A binder for this site on bacterial malonyl CoA-acyl carrier protein transacylase had to satisfy several kinds of chemistry at once. Nonpolar side chains and exposed glycines called for close packing, loops offered hydrogen-bonding groups, and arginines and lysines flanked both. A helical protein of 94 residues had to present a suitable partner to each.

Target sequence: MKQGSGEAEKRRNGENYSPVPRFPGSPIRFAFVFPGQGSQCIGMGKEFYERYPDAKAVFQEASDILHLDMARLCFECPAEELNLTQNTQPAILTASIAILNTIEQEITTKPSFLAGHSLGEYTALVAGKAIDFKDAVRIVYLRGKFMQEAVPQGAGAMAAILGLTGEIVAEVCKESSTKDSIVVPANFNSPEQTVISGHREAVERASNLARTRGAKRAIPLPVSVPSHSPLMKPAAERLSKELANIKFKKLNTPIITNVEAEPLSAEDKIKELLEKQLYSPVRWVESIQRMKQEGIETIIEIGPGRVLTGLVKRIDSGIKTVNIEKPTDIEMAVGSNTPAN

Starting binder: MREELEREKEKIRKIAGNFPEVEKDGEEIAEDIKKLYEEGGDVDEILDLLILNFHYANLMYQEYGDEMSDEIRREAAELIREARENLKDFLENH

A model of the two together, with the target as the first chain:
Amino acid sequence: MKQGSGEAEKRRNGENYSPVPRFPGSPIRFAFVFPGQGSQCIGMGKEFYERYPDAKAVFQEASDILHLDMARLCFECPAEELNLTQNTQPAILTASIAILNTIEQEITTKPSFLAGHSLGEYTALVAGKAIDFKDAVRIVYLRGKFMQEAVPQGAGAMAAILGLTGEIVAEVCKESSTKDSIVVPANFNSPEQTVISGHREAVERASNLARTRGAKRAIPLPVSVPSHSPLMKPAAERLSKELANIKFKKLNTPIITNVEAEPLSAEDKIKELLEKQLYSPVRWVESIQRMKQEGIETIIEIGPGRVLTGLVKRIDSGIKTVNIEKPTDIEMAVGSNTPAN
Amino acid sequence: MREELEREKEKIRKIAGNFPEVEKDGEEIAEDIKKLYEEGGDVDEILDLLILNFHYANLMYQEYGDEMSDEIRREAAELIREARENLKDFLENH
Repeated sequence: MKQGSGEAEKRRNGENYSPVPRFPGSPIRFAFVFPGQGSQCIGMGKEFYERYPDAKAVFQEASDILHLDMARLCFECPAEELNLTQNTQPAILTASIAILNTIEQEITTKPSFLAGHSLGEYTALVAGKAIDFKDAVRIVYLRGKFMQEAVPQGAGAMAAILGLTGEIVAEVCKESSTKDSIVVPANFNSPEQTVISGHREAVERASNLARTRGAKRAIPLPVSVPSHSPLMKPAAERLSKELANIKFKKLNTPIITNVEAEPLSAEDKIKELLEKQLYSPVRWVESIQRMKQEGIETIIEIGPGRVLTGLVKRIDSGIKTVNIEKPTDIEMAVGSNTPAN
Repeated sequence: MREELEREKEKIRKIAGNFPEVEKDGEEIAEDIKKLYEEGGDVDEILDLLILNFHYANLMYQEYGDEMSDEIRREAAELIREARENLKDFLENH
């Protein structure tokens, strides 16, 4: 159900004026970006849930699909049984889509590009109408489960490397890997922030070598799942079987994928790229640079937190950023120079 | 930011008391932010650490939340909220 409030009023030529002269150039080009794991907060999406029946319906649909209380999971500190790690991915997806659906009632034109960071790529695919929300909720739940089950506890690790370029970190990973103990770049997040992933011993060697090569910091991350590394190939194989049950549709807005950092509109590569994503780096720096090359002037983060906004600022401070995680953020975005499209 | 960072550091210590390996790394991030802020440090470096701090708090909750008492889970959730607000405030002023 709609709230009717907060709609942007578009300025029109008045009946009492000659037509407004055309200004050279196109309307401001913008992109939507959707966060992944690590951006969630207790309370995410709550104000949308309470104010907008359409947002509430998104949470209810996710609850029905997964047979759990999605609202409680997102808005409260849930009991141990409900705080399962495989529930985090669909929770972020649900909150982000609830926010997006509300924004789309205020905006009559669509973004030029979509992107999502890791899990957020599924959110971007829903936004681009390549996959129904129902299927996305189920698949990202399974994605989280398969990732958790892919390696024995303690075998994998991840670390954030600050103060080196992605190119140098990739070299460090190569030098630190052996036949039986590998480490790779997992996320190229910003010019001086790269997350590495792999076998615990290799991650430790790469962290030490990175410090020797001038990294300002090498911080082990408190995770057991070595995401975006070859250790995820068993999870990717299981995920591929589940993705085969989904009929993907052509994207109505191109997505810039994590694996290729290139625009995609056709549905025939989506399954392959989502499988490959699980064991390949997230090329976020290149994705944002590609958006800039395509003429994107504004990037709008839709979902909990401000991680992607922060990363974009680190990549290219000339790109205007907006983030929308509460209803008041829509009001501020409409009242500023941010496009209302 | 200064007083908020001290409260954040104390909450990290309380949570990490149950998870010693997390205590050291979380405390280092918070202390580095504090030092850079007090010394007028590089804005880009502070932003990188604020992003990492928010991400780290979330990962800690996600990985260890099942082992936390209800009281500690509530404090961890508040830590995440404060890290989000610190990042938000920084982005709005820089």

The binder's third helix supplied most of the contacts, with the second and fourth alongside. Each step made swaps in the running best, initially this starting design. All structures and effects on binding were computed from predictions of the interface, and none was measured.

## Step 1: Positions 62 and 94

The binder bearing Gln62 to Asp and His94 to Arg was predicted to fall far below the running best. Gln62 had hydrogen-bonded to target Gln37 and Gln40 and rested against Thr85 and Thr88, while His94 had bonded to target Lys313 through its backbone. The variant could not be placed reliably. Aspartate is shorter than glutamine and lacks its amide donor, a plausible but unisolated cause.

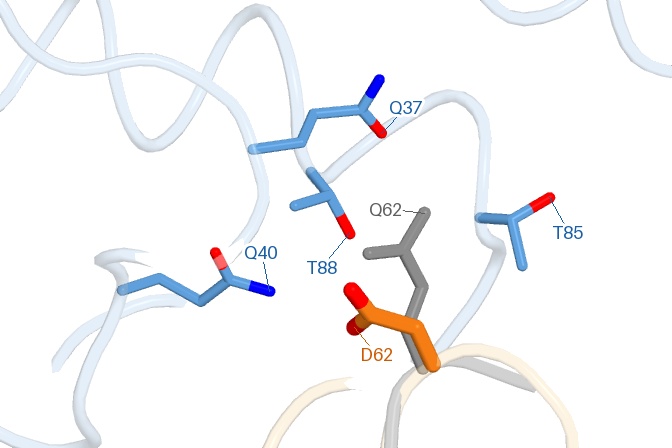
Gln62 to Asp on the earlier pose, with the old side chain gray, the new one orange, and target Gln37, Gln40, Thr85 and Thr88 blue. In every panel, a dashed line is a polar contact in that particular model; the text follows the consensus of the predictions, so the two can differ.

## Step 2: Positions 32 and 51

With Asp32 to Arg and Ile51 to Met included, the binder was expected to underperform severely. Asp32 had formed a salt bridge with target Arg217, and Ile51 had covered target Gly310 and Leu311. No dependable binding mode emerged. Charge reversal may have introduced repulsion, and flexible methionine may have fitted the helical surface less well.

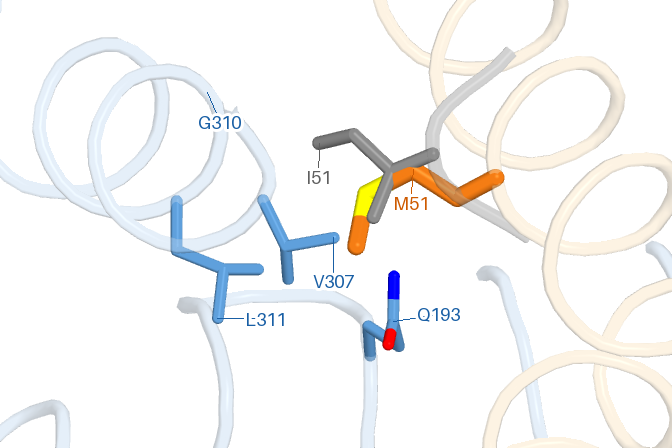
Ile51 to Met on the earlier pose, with target Val307, Gly310 and Leu311.

## Step 3: Positions 44 and 55

For Asp44 to Glu with His55 to Ala, the computed verdict was strongly detrimental. Asp44 had paired with target Arg314, and His55 had lain against target Gly38. The new complex was too uncertain to interpret. Glutamate kept the charge at a longer reach, while alanine may have left a gap over the glycine.

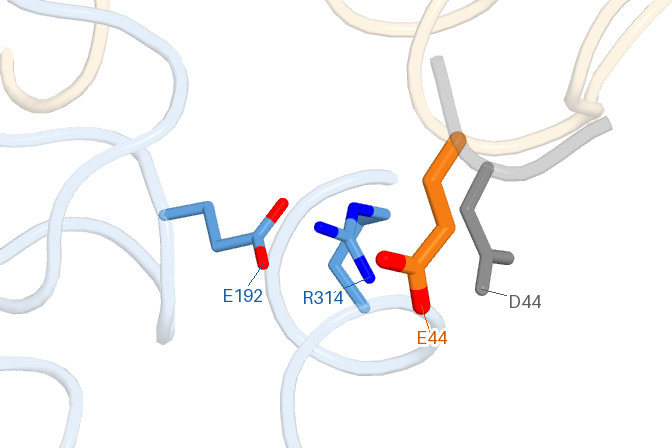
Asp44 to Glu on the earlier pose, with target Glu192 and Arg314.

## Step 4: Positions 52 and 66

The variant with Leu52 to Met and Asp66 to Ser was modelled as a much weaker binder. Leu52 had fitted against Ala160 and Ile219 on the target's strands, whereas Asp66 only grazed target Glu80, Asn83 and Leu84. Its placement was unresolved. The closer contact made Leu52 the likelier loss, since methionine preserves hydrophobicity but changes shape.

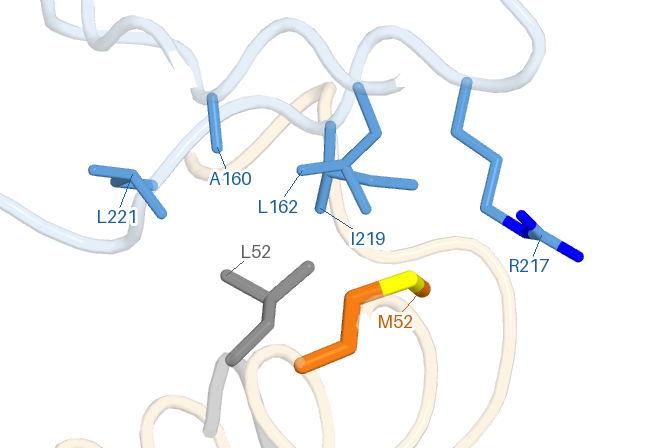
Leu52 to Met on the earlier pose, with target Ala160, Ile219 and Leu221.

## Step 5: Positions 49, 60 and 84

The binder bearing Leu49 to Val, Met60 to Ser and Arg84 to Lys trailed far behind in predicted binding. The original residues had contacted target Arg217, Pro222 and Cys41, respectively, and Arg84 had also paired with target Glu325. In a changed pose, Val49 made a backbone hydrogen bond to target Arg314, Ser60 only brushed the prolines, and Lys84 found no lasting partner. Smaller side chains may have supported the original arrangement poorly.

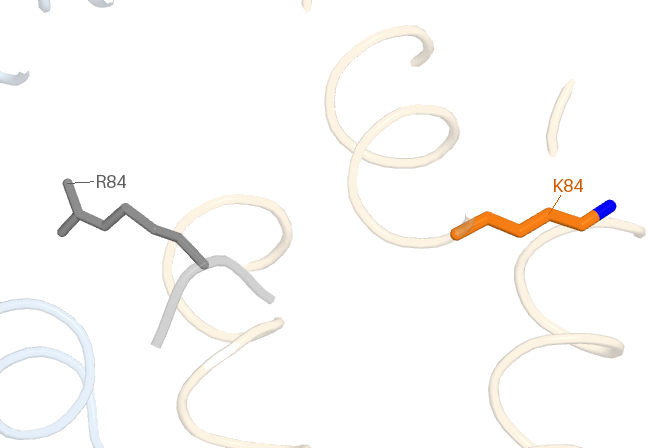
Arg84 to Lys, with the old binder laid onto the new pose and no target residue near enough to draw.

## Step 6: Positions 25, 45 and 54

As long as Asp25 to Met, Glu45 to Tyr and Phe54 to His were included, the binder was expected to lag the running best. Met25 reached target Ile219 more fully than aspartate had. Tyr45 traded salt bridges with target Lys216 and Arg217 for packing against them and Leu162, plus a hydrogen bond to Arg217, while binder Asp42 and Glu28 took up the ion pairing. Phe54 had spanned target Ser39, Cys41, Gly305 and Val307, but the smaller, more polar histidine retained only Ser39. That lost coverage may have outweighed the gains.

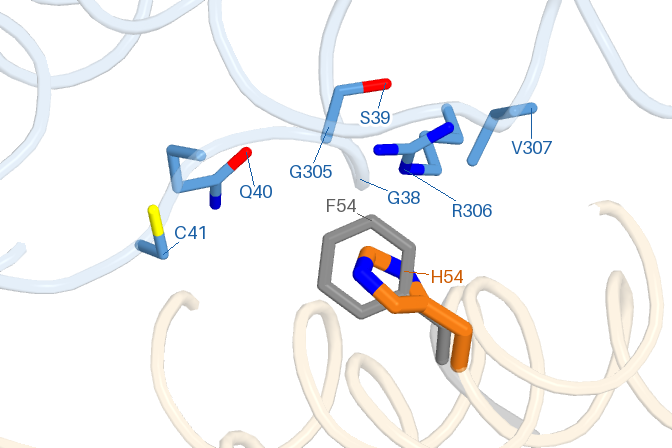
Phe54 to His, with target Ser39, Cys41, Gly305 and Val307.

## Step 7: Positions 55 and 66

The prediction judged His55 to Tyr with Asp66 to Val highly detrimental and offered no trustworthy pose. Histidine had sat against target Gly38, where a larger ring might crowd the backbone. Valine also put a residue that suits helices poorly at the third helix's light contact with target Asn83 and Leu84.

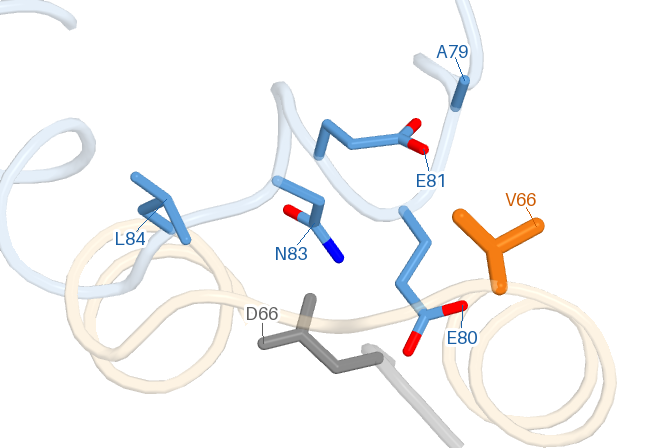
Asp66 to Val on the earlier pose, with target Glu80, Asn83 and Leu84.

## Step 8: Positions 58 and 77

Built with Asn58 to Thr and Ala77 to Leu, the next variant was far weaker in predicted binding. Asn58 had hydrogen-bonded to the backbone of target Gly38 and Gln40, and Ala77 had skimmed target Ile42 and Cys77. The binder's position became uncertain. Threonine probably could not reproduce the amide's bonding geometry, and leucine may have needed too much room.

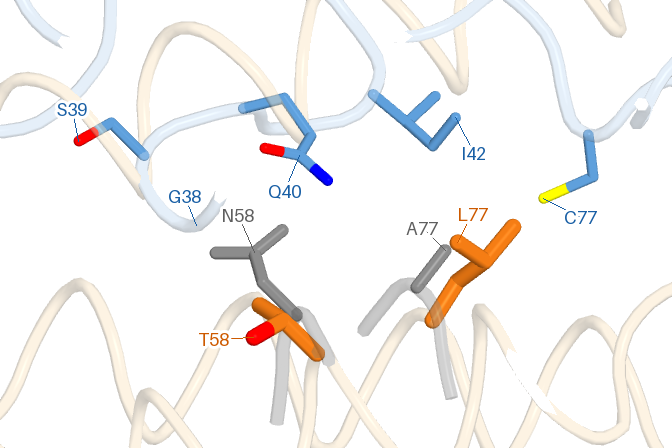
Asn58 to Thr and Ala77 to Leu on the earlier pose, with target Gly38, Gln40, Ile42 and Cys77.

## Step 9: Positions 49, 59 and 80

The binder bearing Leu49 to Ile, Leu59 to Asn and Ile80 to Thr was computed to underperform by a wide margin. Leu49 had leaned on target Arg217, Leu59 on target Leu221, Pro222 and Val223, and Ile80 on target Cys41. No convincing complex was obtained. Putting polar groups into the latter two contacts probably sacrificed hydrophobic burial.

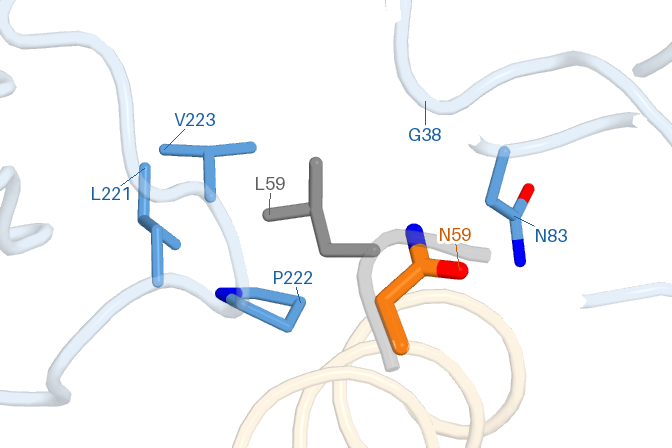
Leu59 to Asn, with target Leu221, Pro222 and Val223.

## Step 10: Positions 32, 54 and 73

With Asp32 to Gln, Phe54 to Met and Arg73 to Lys, the binder was expected to fall well short. Its docking was unsettled. Glutamine could not supply the charge that had paired with target Arg217, and methionine lacked the flat ring that had covered target Gly305 and Val307. Arg73, only loosely associated with the target loop around Ala79, seemed a less likely cause.

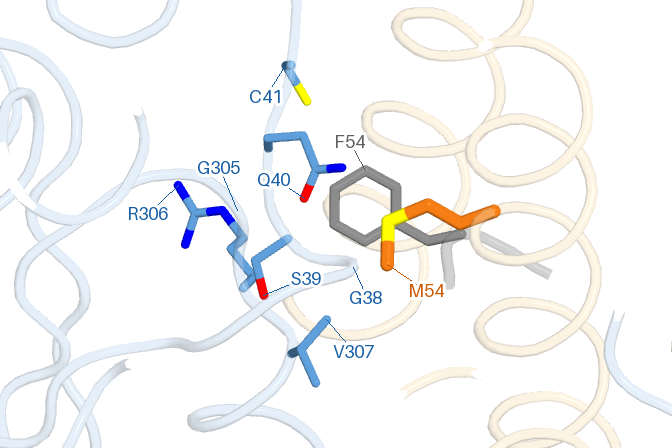
Phe54 to Met on the earlier pose, with target Ser39, Cys41, Gly305 and Val307.

## Step 11: Positions 48, 87 and 92

The computed effect of Asp48 to His, Leu87 to Asn and Glu92 to Thr was severely detrimental. Asp48 had paired with target Arg314 despite nearby target Glu192, while Leu87 and Glu92 had given target Arg306 a nonpolar surface and a countercharge. The variant lacked a credible pose, perhaps because both arginines lost acidic partners together.

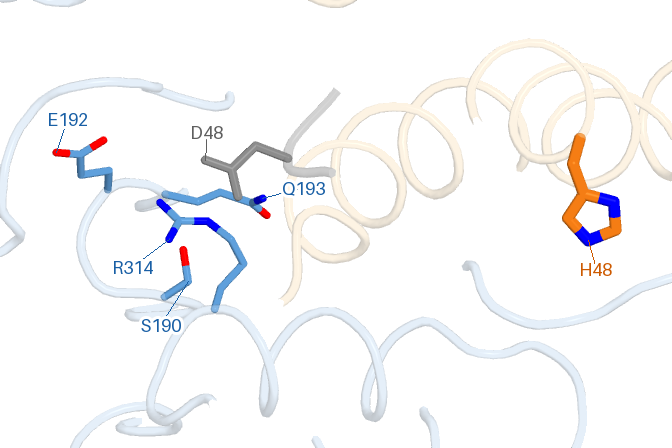
Asp48 to His on the earlier pose, with target Glu192 and Arg314.

## Step 12: Positions 28, 59 and 61

The variant carrying Glu28 to Asp, Leu59 to Ile and Tyr61 to Asn was predicted to bind much more weakly, in no well-defined orientation. Glu28 had lacked a steady contact, and Tyr61 had only grazed target Ile42 and Cys77. Leu59 had been closely engaged with target Leu221 through Val223, so leucine's shape may have mattered there as well as its hydrophobicity.

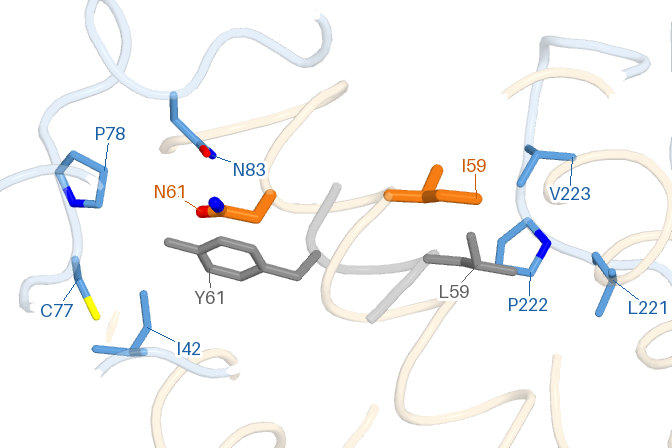
Leu59 to Ile and Tyr61 to Asn on the earlier pose, with target Ile42, Cys77 and Leu221 through Val223.

## Step 13: Positions 49, 55 and 88

The binder bearing Leu49 to Met, His55 to Phe and Lys88 to Ala fared far worse in the prediction. Its pose changed, with Met49 leaving target Arg217 for a backbone hydrogen bond to Arg314. Phe55 kept target Gly38 and added Val307, while Ala88 lost lysine's contact with target Arg306. The ring's added contact may simply have reflected a less favorable placement.

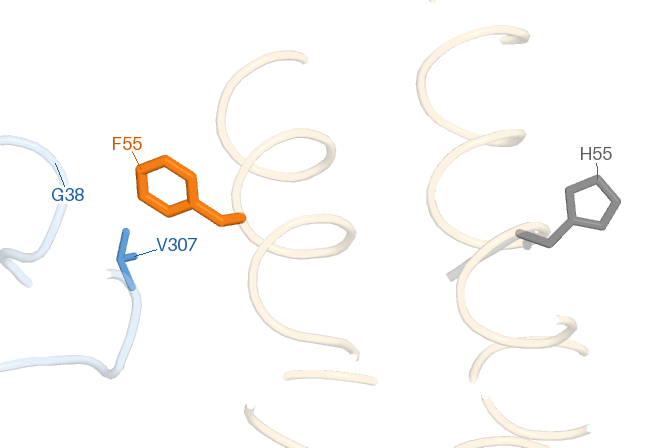
His55 to Phe, with the old binder laid onto the new pose beside target Gly38 and Val307.

## Step 14: Positions 47 and 61

With Leu47 to Phe and Tyr61 to His included, the binder was expected to underperform greatly. Leu47 had nestled against target Lys313 and Arg314, whose side chains have nonpolar stems. The variant could not be docked with confidence. A rigid ring may have fitted poorly there, although the loss of peripheral Tyr61 could also have contributed.

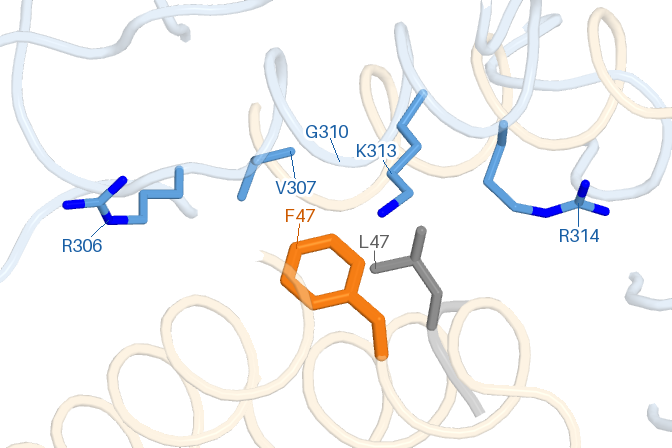
Leu47 to Phe on the earlier pose, with target Gly310, Lys313 and Arg314.

## Step 15: Positions 25 and 88

For Asp25 to Tyr with Lys88 to Arg, the computed verdict was beneficial. Aspartate had scarcely reached target Ile219 and Pro220, whereas tyrosine lay against both, plausibly burying more nonpolar surface. Arg88 kept the contact with target Arg306 but also approached positively charged target Lys326, so charge offered no explanation. Elsewhere, binder Asp66 gained contact with target Leu84, and Phe54 lost target Cys41. Both swaps passed into the new running best.

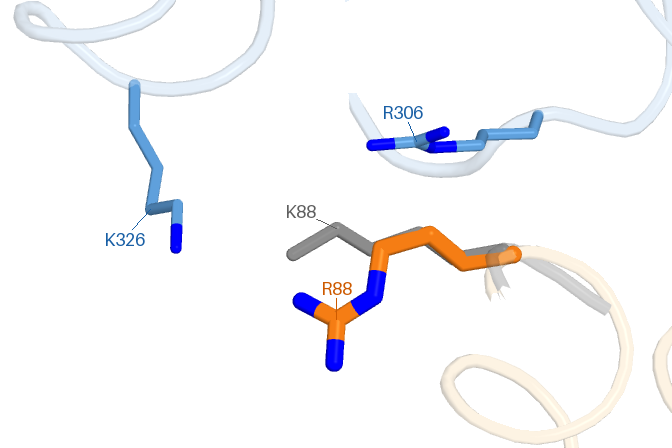
Lys88 to Arg, with target Arg306 and Lys326.

## Step 16: Positions 9, 44 and 84

Built from that new running best, the variant with Lys9 to Ile, Asp44 to Asn and Arg84 to Asn was predicted to be the stronger binder. Neither residue at position 9 steadily touched the target. Asn44 stayed against target Arg314 but gave up the salt bridge and a backbone hydrogen bond. Asn84 kept target Cys41, replaced the salt bridge to Glu325 with a hydrogen bond, and added hydrogen bonds to Arg306. These bonds, and the removal of a positive charge near target Lys326, may explain the gain, though no swap was tested alone. Binder Phe54 regained Cys41, while Asp66 lost Leu84. All three swaps were kept.

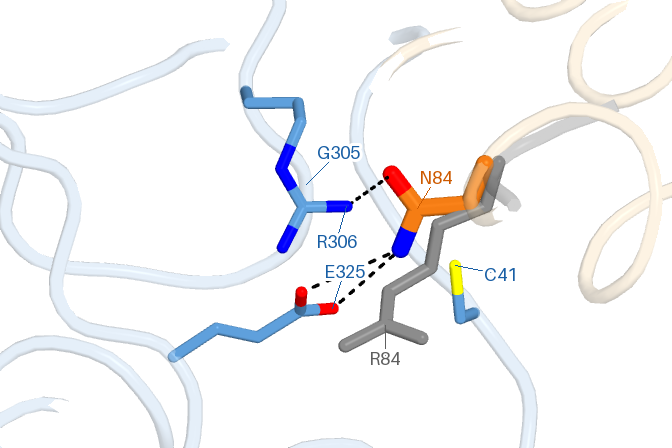
Arg84 to Asn, with target Cys41, Arg306 and Glu325.

## What the target asked of a binder

The best design overall combined Ile9, Tyr25, Asn44, Asn84 and Arg88, and its confidently modelled interface was predicted to improve on the start.

Final binder: MREELEREIEKIRKIAGNFPEVEKYGEEIAEDIKKLYEEGGDVNEILDLLILNFHYANLMYQEYGDEMSDEIRREAAELIREANENLRDFLENH

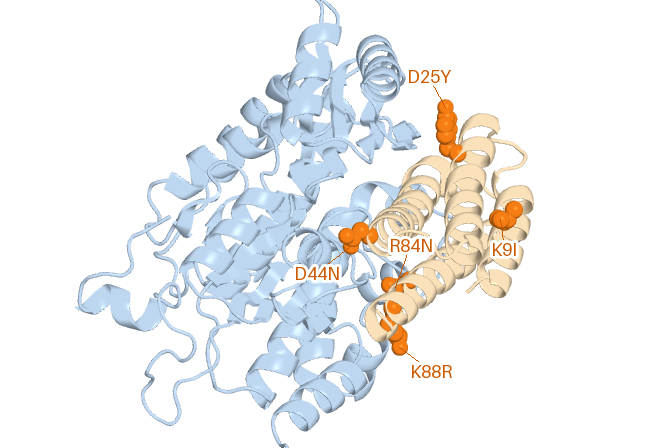
The final complex, with the target pale blue, the binder pale orange and the changed side chains as orange spheres.

The predictions favored keeping the core of the binder's third helix intact. Leucines at 47, 49, 52 and 59 and Ile51 supplied fitted aliphatic surfaces, Phe54 a broad nonpolar ring, and His55 a compact ring over target Gly38. The amides of Asn58 and Gln62 bonded to the target loop around Gln40, and Glu63 to target Ser224. Binder Asp32, Glu45 and Asp48 answered the target's Lys216, Arg217 and Arg314.

The favored changes lay around that core: an aromatic residue at 25 against target Ile219 and Pro220, neutral amides at 44 and 84, and arginine at 88, which joined Leu87 and Leu91 around target Arg306. Because swaps always came in groups, each individual preference remained an inference. The predictions argued against stripping acids from 32, 45 or 48, making nonpolar contacts polar, and reshaping the central side chains, even with apparently conservative swaps.